Side-chain edits in a minibinder against dihydrofolate reductase

The target was dihydrofolate reductase from Bacteriovoracales.

Target sequence: MILSLIVGIGKNREIGKGNDLLWHISEDLKNFKKITSGKPIIMGRKTFDSIGRPLPKRRNIIISRDPSLNIEGCEVFTDPDAVLNELKQAGVEEAVVIGGSFIYEYYLPKVDRIYLTEVEFEGDADVFFPKFDRSEFSVSDEAYFEETENSPAWKFSVLNRL

Starting binder sequence: MKTYYEYLAAVRDELLEYYGPAFPSEEAFDAVFGAAVRKHFPELRRIARVEDEAEAFELIYRVLGQDVVYEILQ

This is the structural model for those sequences.
Amino acid sequence: MILSLIVGIGKNREIGKGNDLLWHISEDLKNFKKITSGKPIIMGRKTFDSIGRPLPKRRNIIISRDPSLNIEGCEVFTDPDAVLNELKQAGVEEAVVIGGSFIYEYYLPKVDRIYLTEVEFEGDADVFFPKFDRSEFSVSDEAYFEETENSPAWKFSVLNRL
Amino acid sequence: MKTYYEYLAAVRDELLEYYGPAFPSEEAFDAVFGAAVRKHFPELRRIARVEDEAEAFELIYRVLGQDVVYEILQ
């Protein structure tokens, strides 16, 4: 099974500030849908709350320390390793970690692939993506997108663990 | 102080500007936006009474924006 991670980061690895979006890139949202559709998605409770309801055509897996948490249309786990074992036993080919920061920190050492959006954003943030050694990965795909009136410049990369 | 409908118009214009390109047409965007407004009507009415106009705009934007973004992701 391939374990993947998808994330958008600013220049200093910014991923969030309170409940605010840091940037608005509609093409990155379409990219997220394309990459994750048909695959299990793994997230924390705060990321689920930000989406608001289960995404269709995907197994919605929520990791939470609350053993009584039950969300219709989702699978809730307290053990992030049990998630990986269950998905392997089910014959899943690829699963995608979608956040937030604690979930990224836990899975980042274990991921085989990173779908990385790098935004030309530097600003006030209180949630950050963990530091990682980019030399441990090779780039298999890359695309640049220029700044527009309503969107900062951004780059999309597929990083594969060497 | 903005009225409820002035807030909706301002939020609609900003969401359309940022997310409109992900929809096949402005009509398709407006169908989703209108459904979100109807779904959240009681909450949006309460938020529109917040004295700080910037705060009210931001809260309405977040409520309606969540449904608009969800439509793109699903």

All structures and outcomes described here were computed, and none has been tested by experiment.

Round 1 introduced E58L, and the variant was predicted to associate with the target about as readily as the reference (the best design so far, here the starting one). Binder Glu58, in helix 3, had sat near the like-charged target Asp20. Leucine removed that charge but only grazed Asp20, and binder Arg62 lost its packing against target Asn19. The edit was not kept.

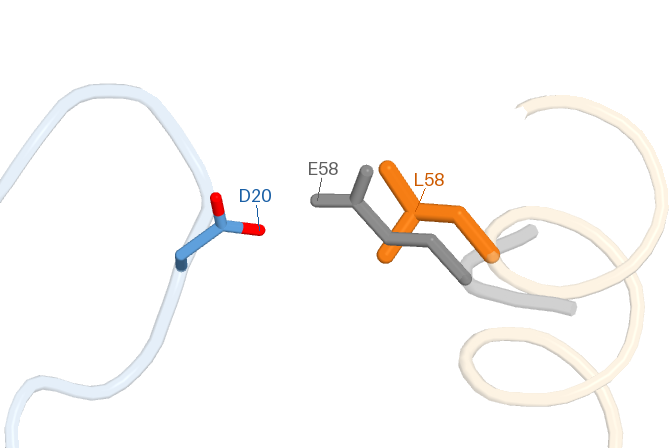
E58L beside target Asp20, with the old side chain in gray, the new one in orange and the target residue in blue. Each close-up shows one of several predicted models, with close polar atoms joined by dashes; the description keeps to bonds found in a majority of the models.

Round 2 tested Y70T, which was predicted to bind far worse than the reference. Binder Tyr70, in helix 3, had lain against target Ile51, Arg53 and Leu55 and hydrogen-bonded to the backbone of Pro54. The variant could not be placed reliably on the target, probably because threonine is too short to cover that surface or reach that backbone. Tyrosine was retained.

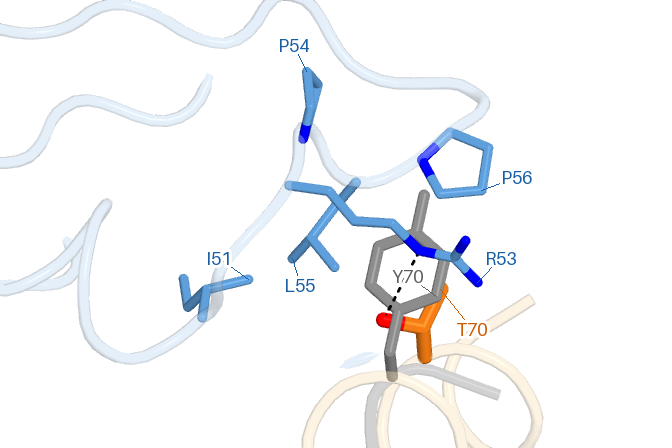
Y70T with target Ile51, Arg53, Pro54, Leu55 and Pro56.

Given Q74W in round 3, the variant was expected to fall far short of the reference. Gln74, the binder's C-terminal residue, had rested on target Pro56 and made a backbone hydrogen bond to target Lys33. No dependable complex emerged with tryptophan, whose large ring may not fit at this site, and the edit was discarded.

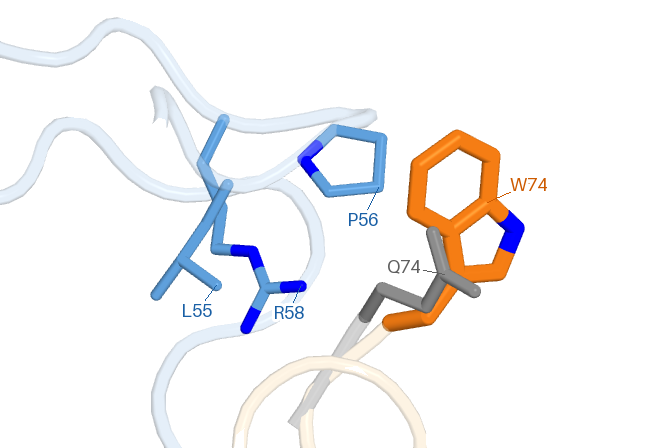
Q74W with target Leu55, Pro56 and Arg58.

In the Y19S variant of round 4, predicted recognition of the target was far poorer than in the reference. Binder Tyr19, in helix 1, had hydrogen-bonded to target His24 and packed against Leu29. With serine, the binding mode became uncertain. Serine keeps a hydroxyl but lacks the ring that presumably positioned it and covered the leucine. Tyrosine stayed.

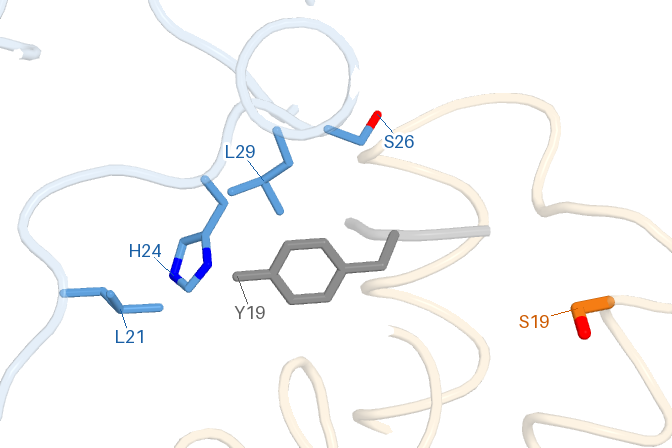
Y19S laid onto the earlier design's pose, with target Leu21, His24, Ser26 and Leu29.

Round 5 made Y5F, and the modelled variant associated about as readily as the reference. Neither tyrosine nor phenylalanine at this helix 1 position kept up a contact with the target, so the hydroxyl appeared to matter little to the interface. The edit was not carried forward.

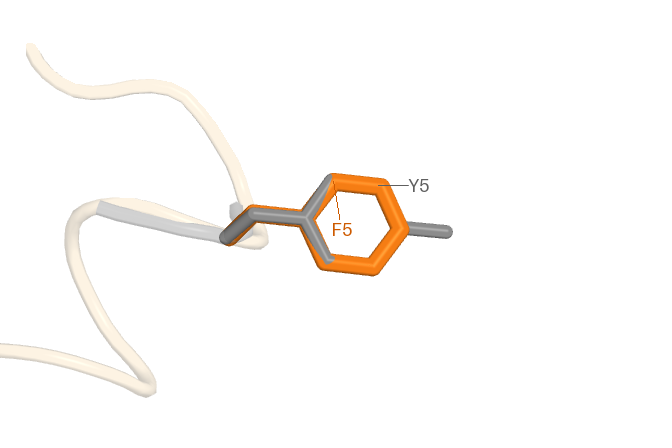
Y5F, with no target residue near enough to be drawn.

Round 6 tested I72T, and next to the reference the variant was predicted to bind far worse. Binder Ile72, in helix 3, had packed against target Leu29, whereas the threonine variant had no convincing bound arrangement. Threonine is branched like isoleucine but smaller and polar, which suggested that the hydrophobic contact was important. Isoleucine was retained.

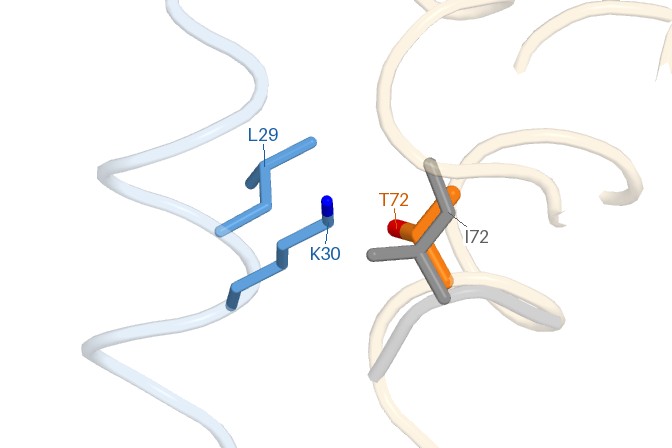
I72T with target Leu29 and Lys30.

With Y61F in round 7, the variant was expected to surpass the reference. Binder Tyr61, in helix 3, had both packed against target His24 and hydrogen-bonded to it. Phenylalanine kept only the packing, while binder Tyr19 gained a contact with target Ser26. The ring thus seemed to be the useful part; a hydrogen bond does not always repay the cost of taking a hydroxyl out of water. This variant became the reference.

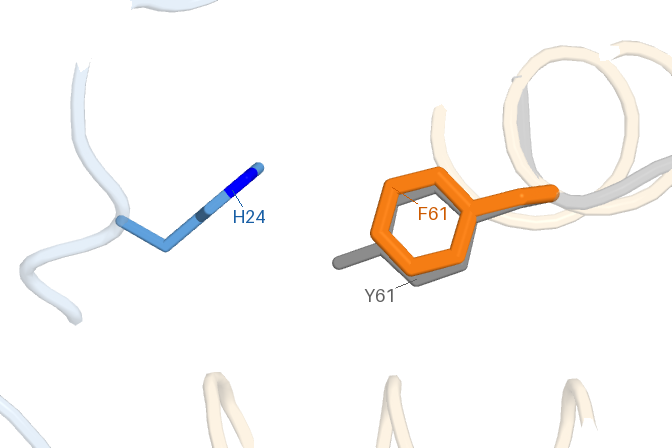
Y61F beside target His24.

Round 8 introduced Y7L, and computed recognition was about equal to that of the reference. This helix 1 position made no lasting contact with the target as either an aromatic or an aliphatic residue, consistent with the unchanged result. The edit was set aside.

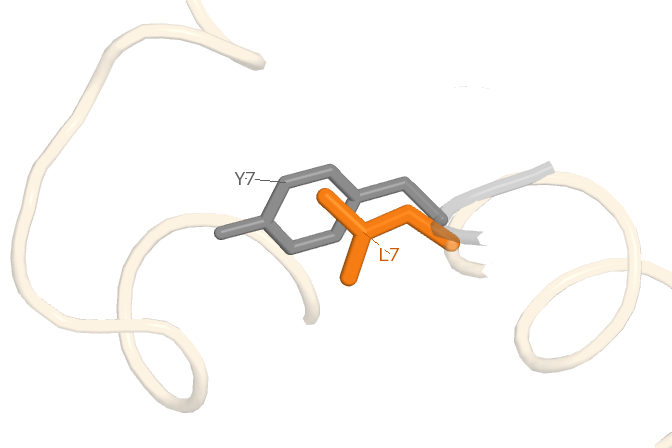
Y7L, with no target residue within drawing range.

The E17R variant of round 9 was predicted to associate more readily than the reference. Binder Glu17, in helix 1, had packed against target Asn150, and arginine kept that contact while adding a backbone hydrogen bond to it. Elsewhere, binder Arg62 gained a hydrogen bond to the backbone of target Asn19, and binder Leu73 met target Leu55. The benefit may therefore have come from a small adjustment across the interface, as no new salt bridge appeared. The edit was carried forward.

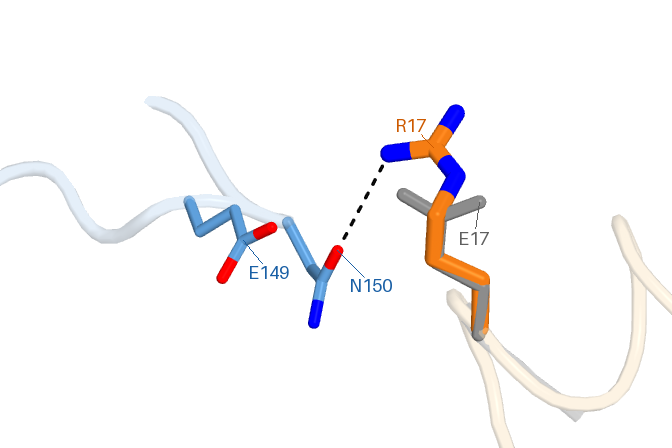
E17R with target Glu149 and Asn150.

Round 10 tested V69I, which was predicted to bind better than the reference. Both side chains at this helix 3 position packed against target Leu29, and the extra carbon of isoleucine plausibly filled the space more completely. The gain came even though binder Arg62 lost its hydrogen bond to the target Asn19 backbone and binder Gln66 lost its packing against target Ser50. The edit joined the reference.

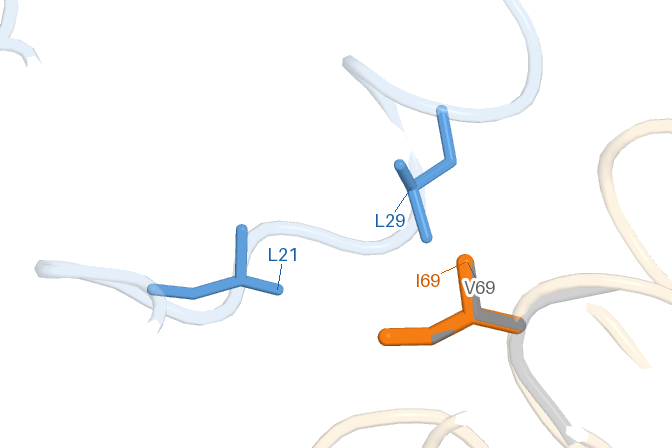
V69I with target Leu21 and Leu29.

Given A22L in round 11, the variant was expected to fall short of the reference. Binder Ala22, in helix 1, had sat against target Lys30. Leucine contacted target Ser26 instead, and binder Gln66 regained its packing against target Ser50. The larger side chain may have been unable to fit where alanine did, leaving it beside a small polar residue. Alanine was kept.

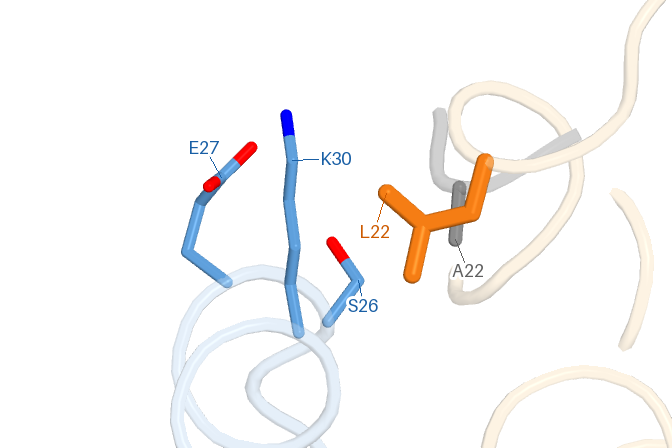
A22L with target Ser26, Glu27 and Lys30.

In the E58R/L73I variant of round 12, predicted recognition improved over the reference. Both edits lay in helix 3. Where binder Glu58 had faced a like charge, arginine packed against target Asp20 and formed a salt bridge with it. Binder Ile73 preserved leucine's contacts with target Leu29 and Phe32 and its backbone hydrogen bond to the target's own Arg58. It also touched target Leu55, as leucine had done in round 9, and binder Gln74 gained a backbone hydrogen bond to target Arg58. The salt bridge was a plausible contributor, since merely removing the charge had not helped in round 1, but neither edit was tested alone. Both were carried forward.

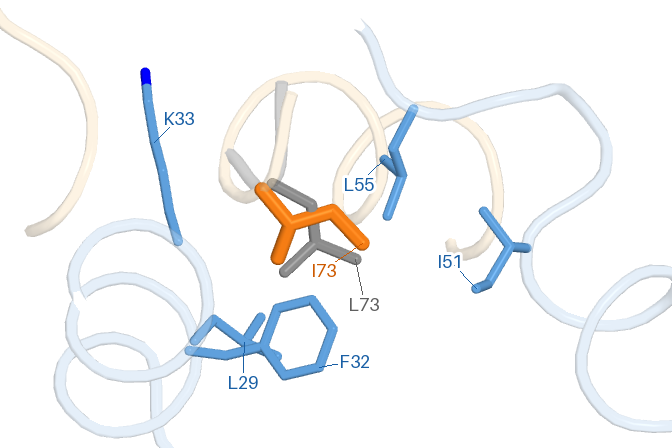
L73I with target Leu29, Phe32, Lys33, Ile51 and Leu55.

Round 13 made I72E, and the modelled variant associated less readily than the reference. Glutamate still touched target Leu29 and added packing and a hydrogen bond with Ser26, but binder Ala22 lost contact with target Lys30. Together with the threonine result, this suggested that the position needed a hydrophobic side chain, for which a new polar bond was a poor substitute. The edit was dropped.

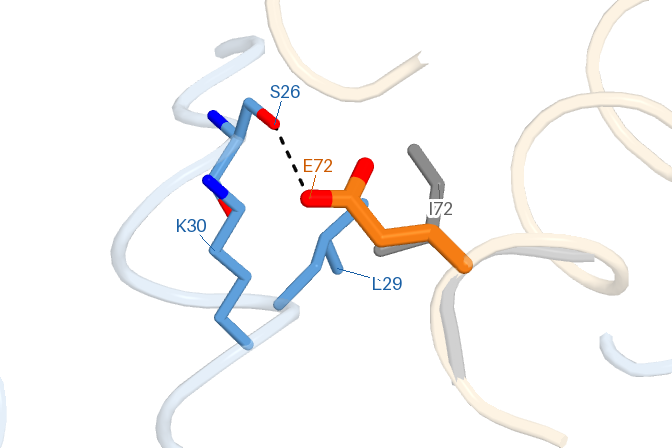
I72E with target Ser26, Leu29 and Lys30.

Round 14 tested R17A/Q74N, which was predicted to bind about as well as the reference. Binder Arg17 had packed against and hydrogen-bonded to target Asn150; alanine scarcely reached it, although binder Tyr18 now made contact there. Binder Asn74 kept glutamine's contacts with target Pro56 and Arg58 and added a backbone hydrogen bond to Lys33. The edits may each have been neutral or may have offset one another. Neither was kept.

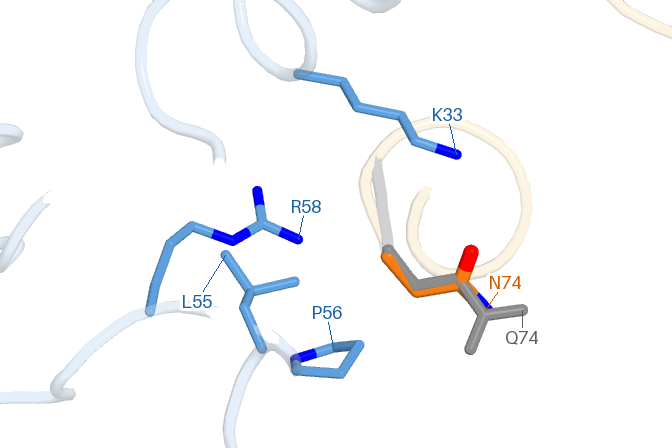
Q74N with target Lys33, Leu55, Pro56 and Arg58.

With Y19D in round 15, the variant was expected to bind far less well than the reference. Binder Tyr19 had by then been packing against target His24, Ser26 and Leu29 while still hydrogen-bonding to His24. Aspartate, like serine before it, gave no trustworthy placement on the target. A short polar side chain apparently could not stand in for the ring, and tyrosine remained.

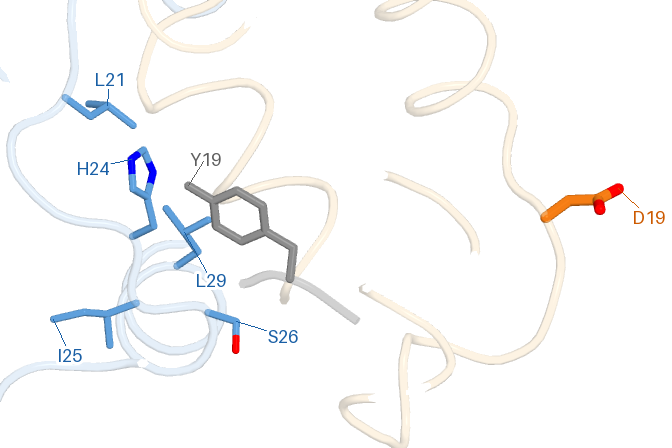
Y19D laid onto the earlier design's pose, with target Leu21, His24, Ile25, Ser26 and Leu29.

In the Y18E/R62L variant of round 16, computed recognition was poorer than in the reference. In helix 1, binder Glu18 still packed against target His24, as tyrosine had. In helix 3, binder Leu62 touched target Asp20 but lacked arginine's salt bridge to it and its contact with Asn19. Binder Arg17 also lost its packing and hydrogen bond with target Asn150. Loss of the ring, of the charge pair or of both could have been responsible, and both edits were discarded.

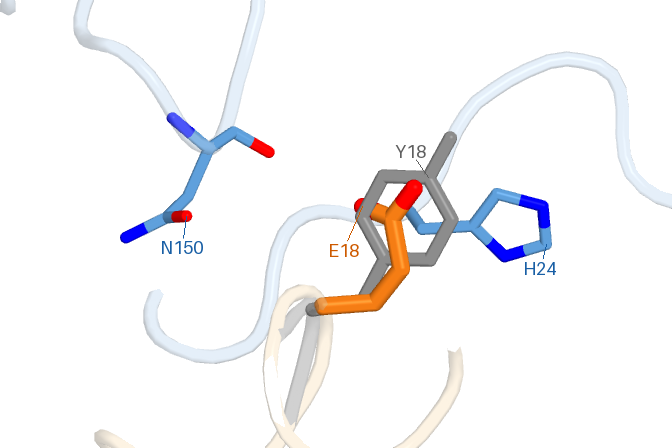
Y18E with target His24 and Asn150.

The best design overall was the round 12 variant, which carried E17R/E58R/Y61F/V69I/L73I. It was predicted to bind far better than the starting design, and its interface was modelled with confidence.

Final binder sequence: MKTYYEYLAAVRDELLRYYGPAFPSEEAFDAVFGAAVRKHFPELRRIARVEDEAEAFRLIFRVLGQDVIYEIIQ

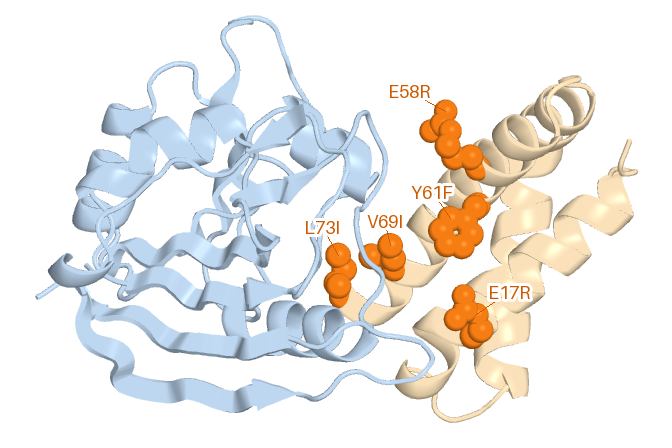
The whole final complex, with the target in pale blue, the binder in pale orange and the side chains that differ from the start as orange spheres.

Taken together, the predictions favored a binder that covered target Leu29, Phe32, Ile51 and Leu55 with a hydrophobic face of helix 3. That face had isoleucine at binder positions 69, 72 and 73 and tyrosine at 70, which also bonded to the target Pro54 backbone. Around target His24 they favored aromatic rings, with tyrosine at binder position 19 and phenylalanine at 61. Binder Tyr18 lay there too, but it, like position 73, was varied only alongside another edit.

Polar contacts surrounded this core. The favored design paired binder Arg58 and Arg62 with target Asp20, although neither arginine's contribution was isolated. Near target Asn150, arginine at binder position 17 was preferred to glutamate, while alanine was tolerated in a paired edit. Binder Gln66 bonded to the backbone of target Asp49 and Ser50, and binder Asp67 formed a salt bridge with target Arg53, but neither was varied. The predictions argued against short polar side chains at binder positions 19 and 70, polar or charged ones at 72, and added bulk at 22 or 74, and they showed no benefit from the edits at 5 and 7, away from the interface.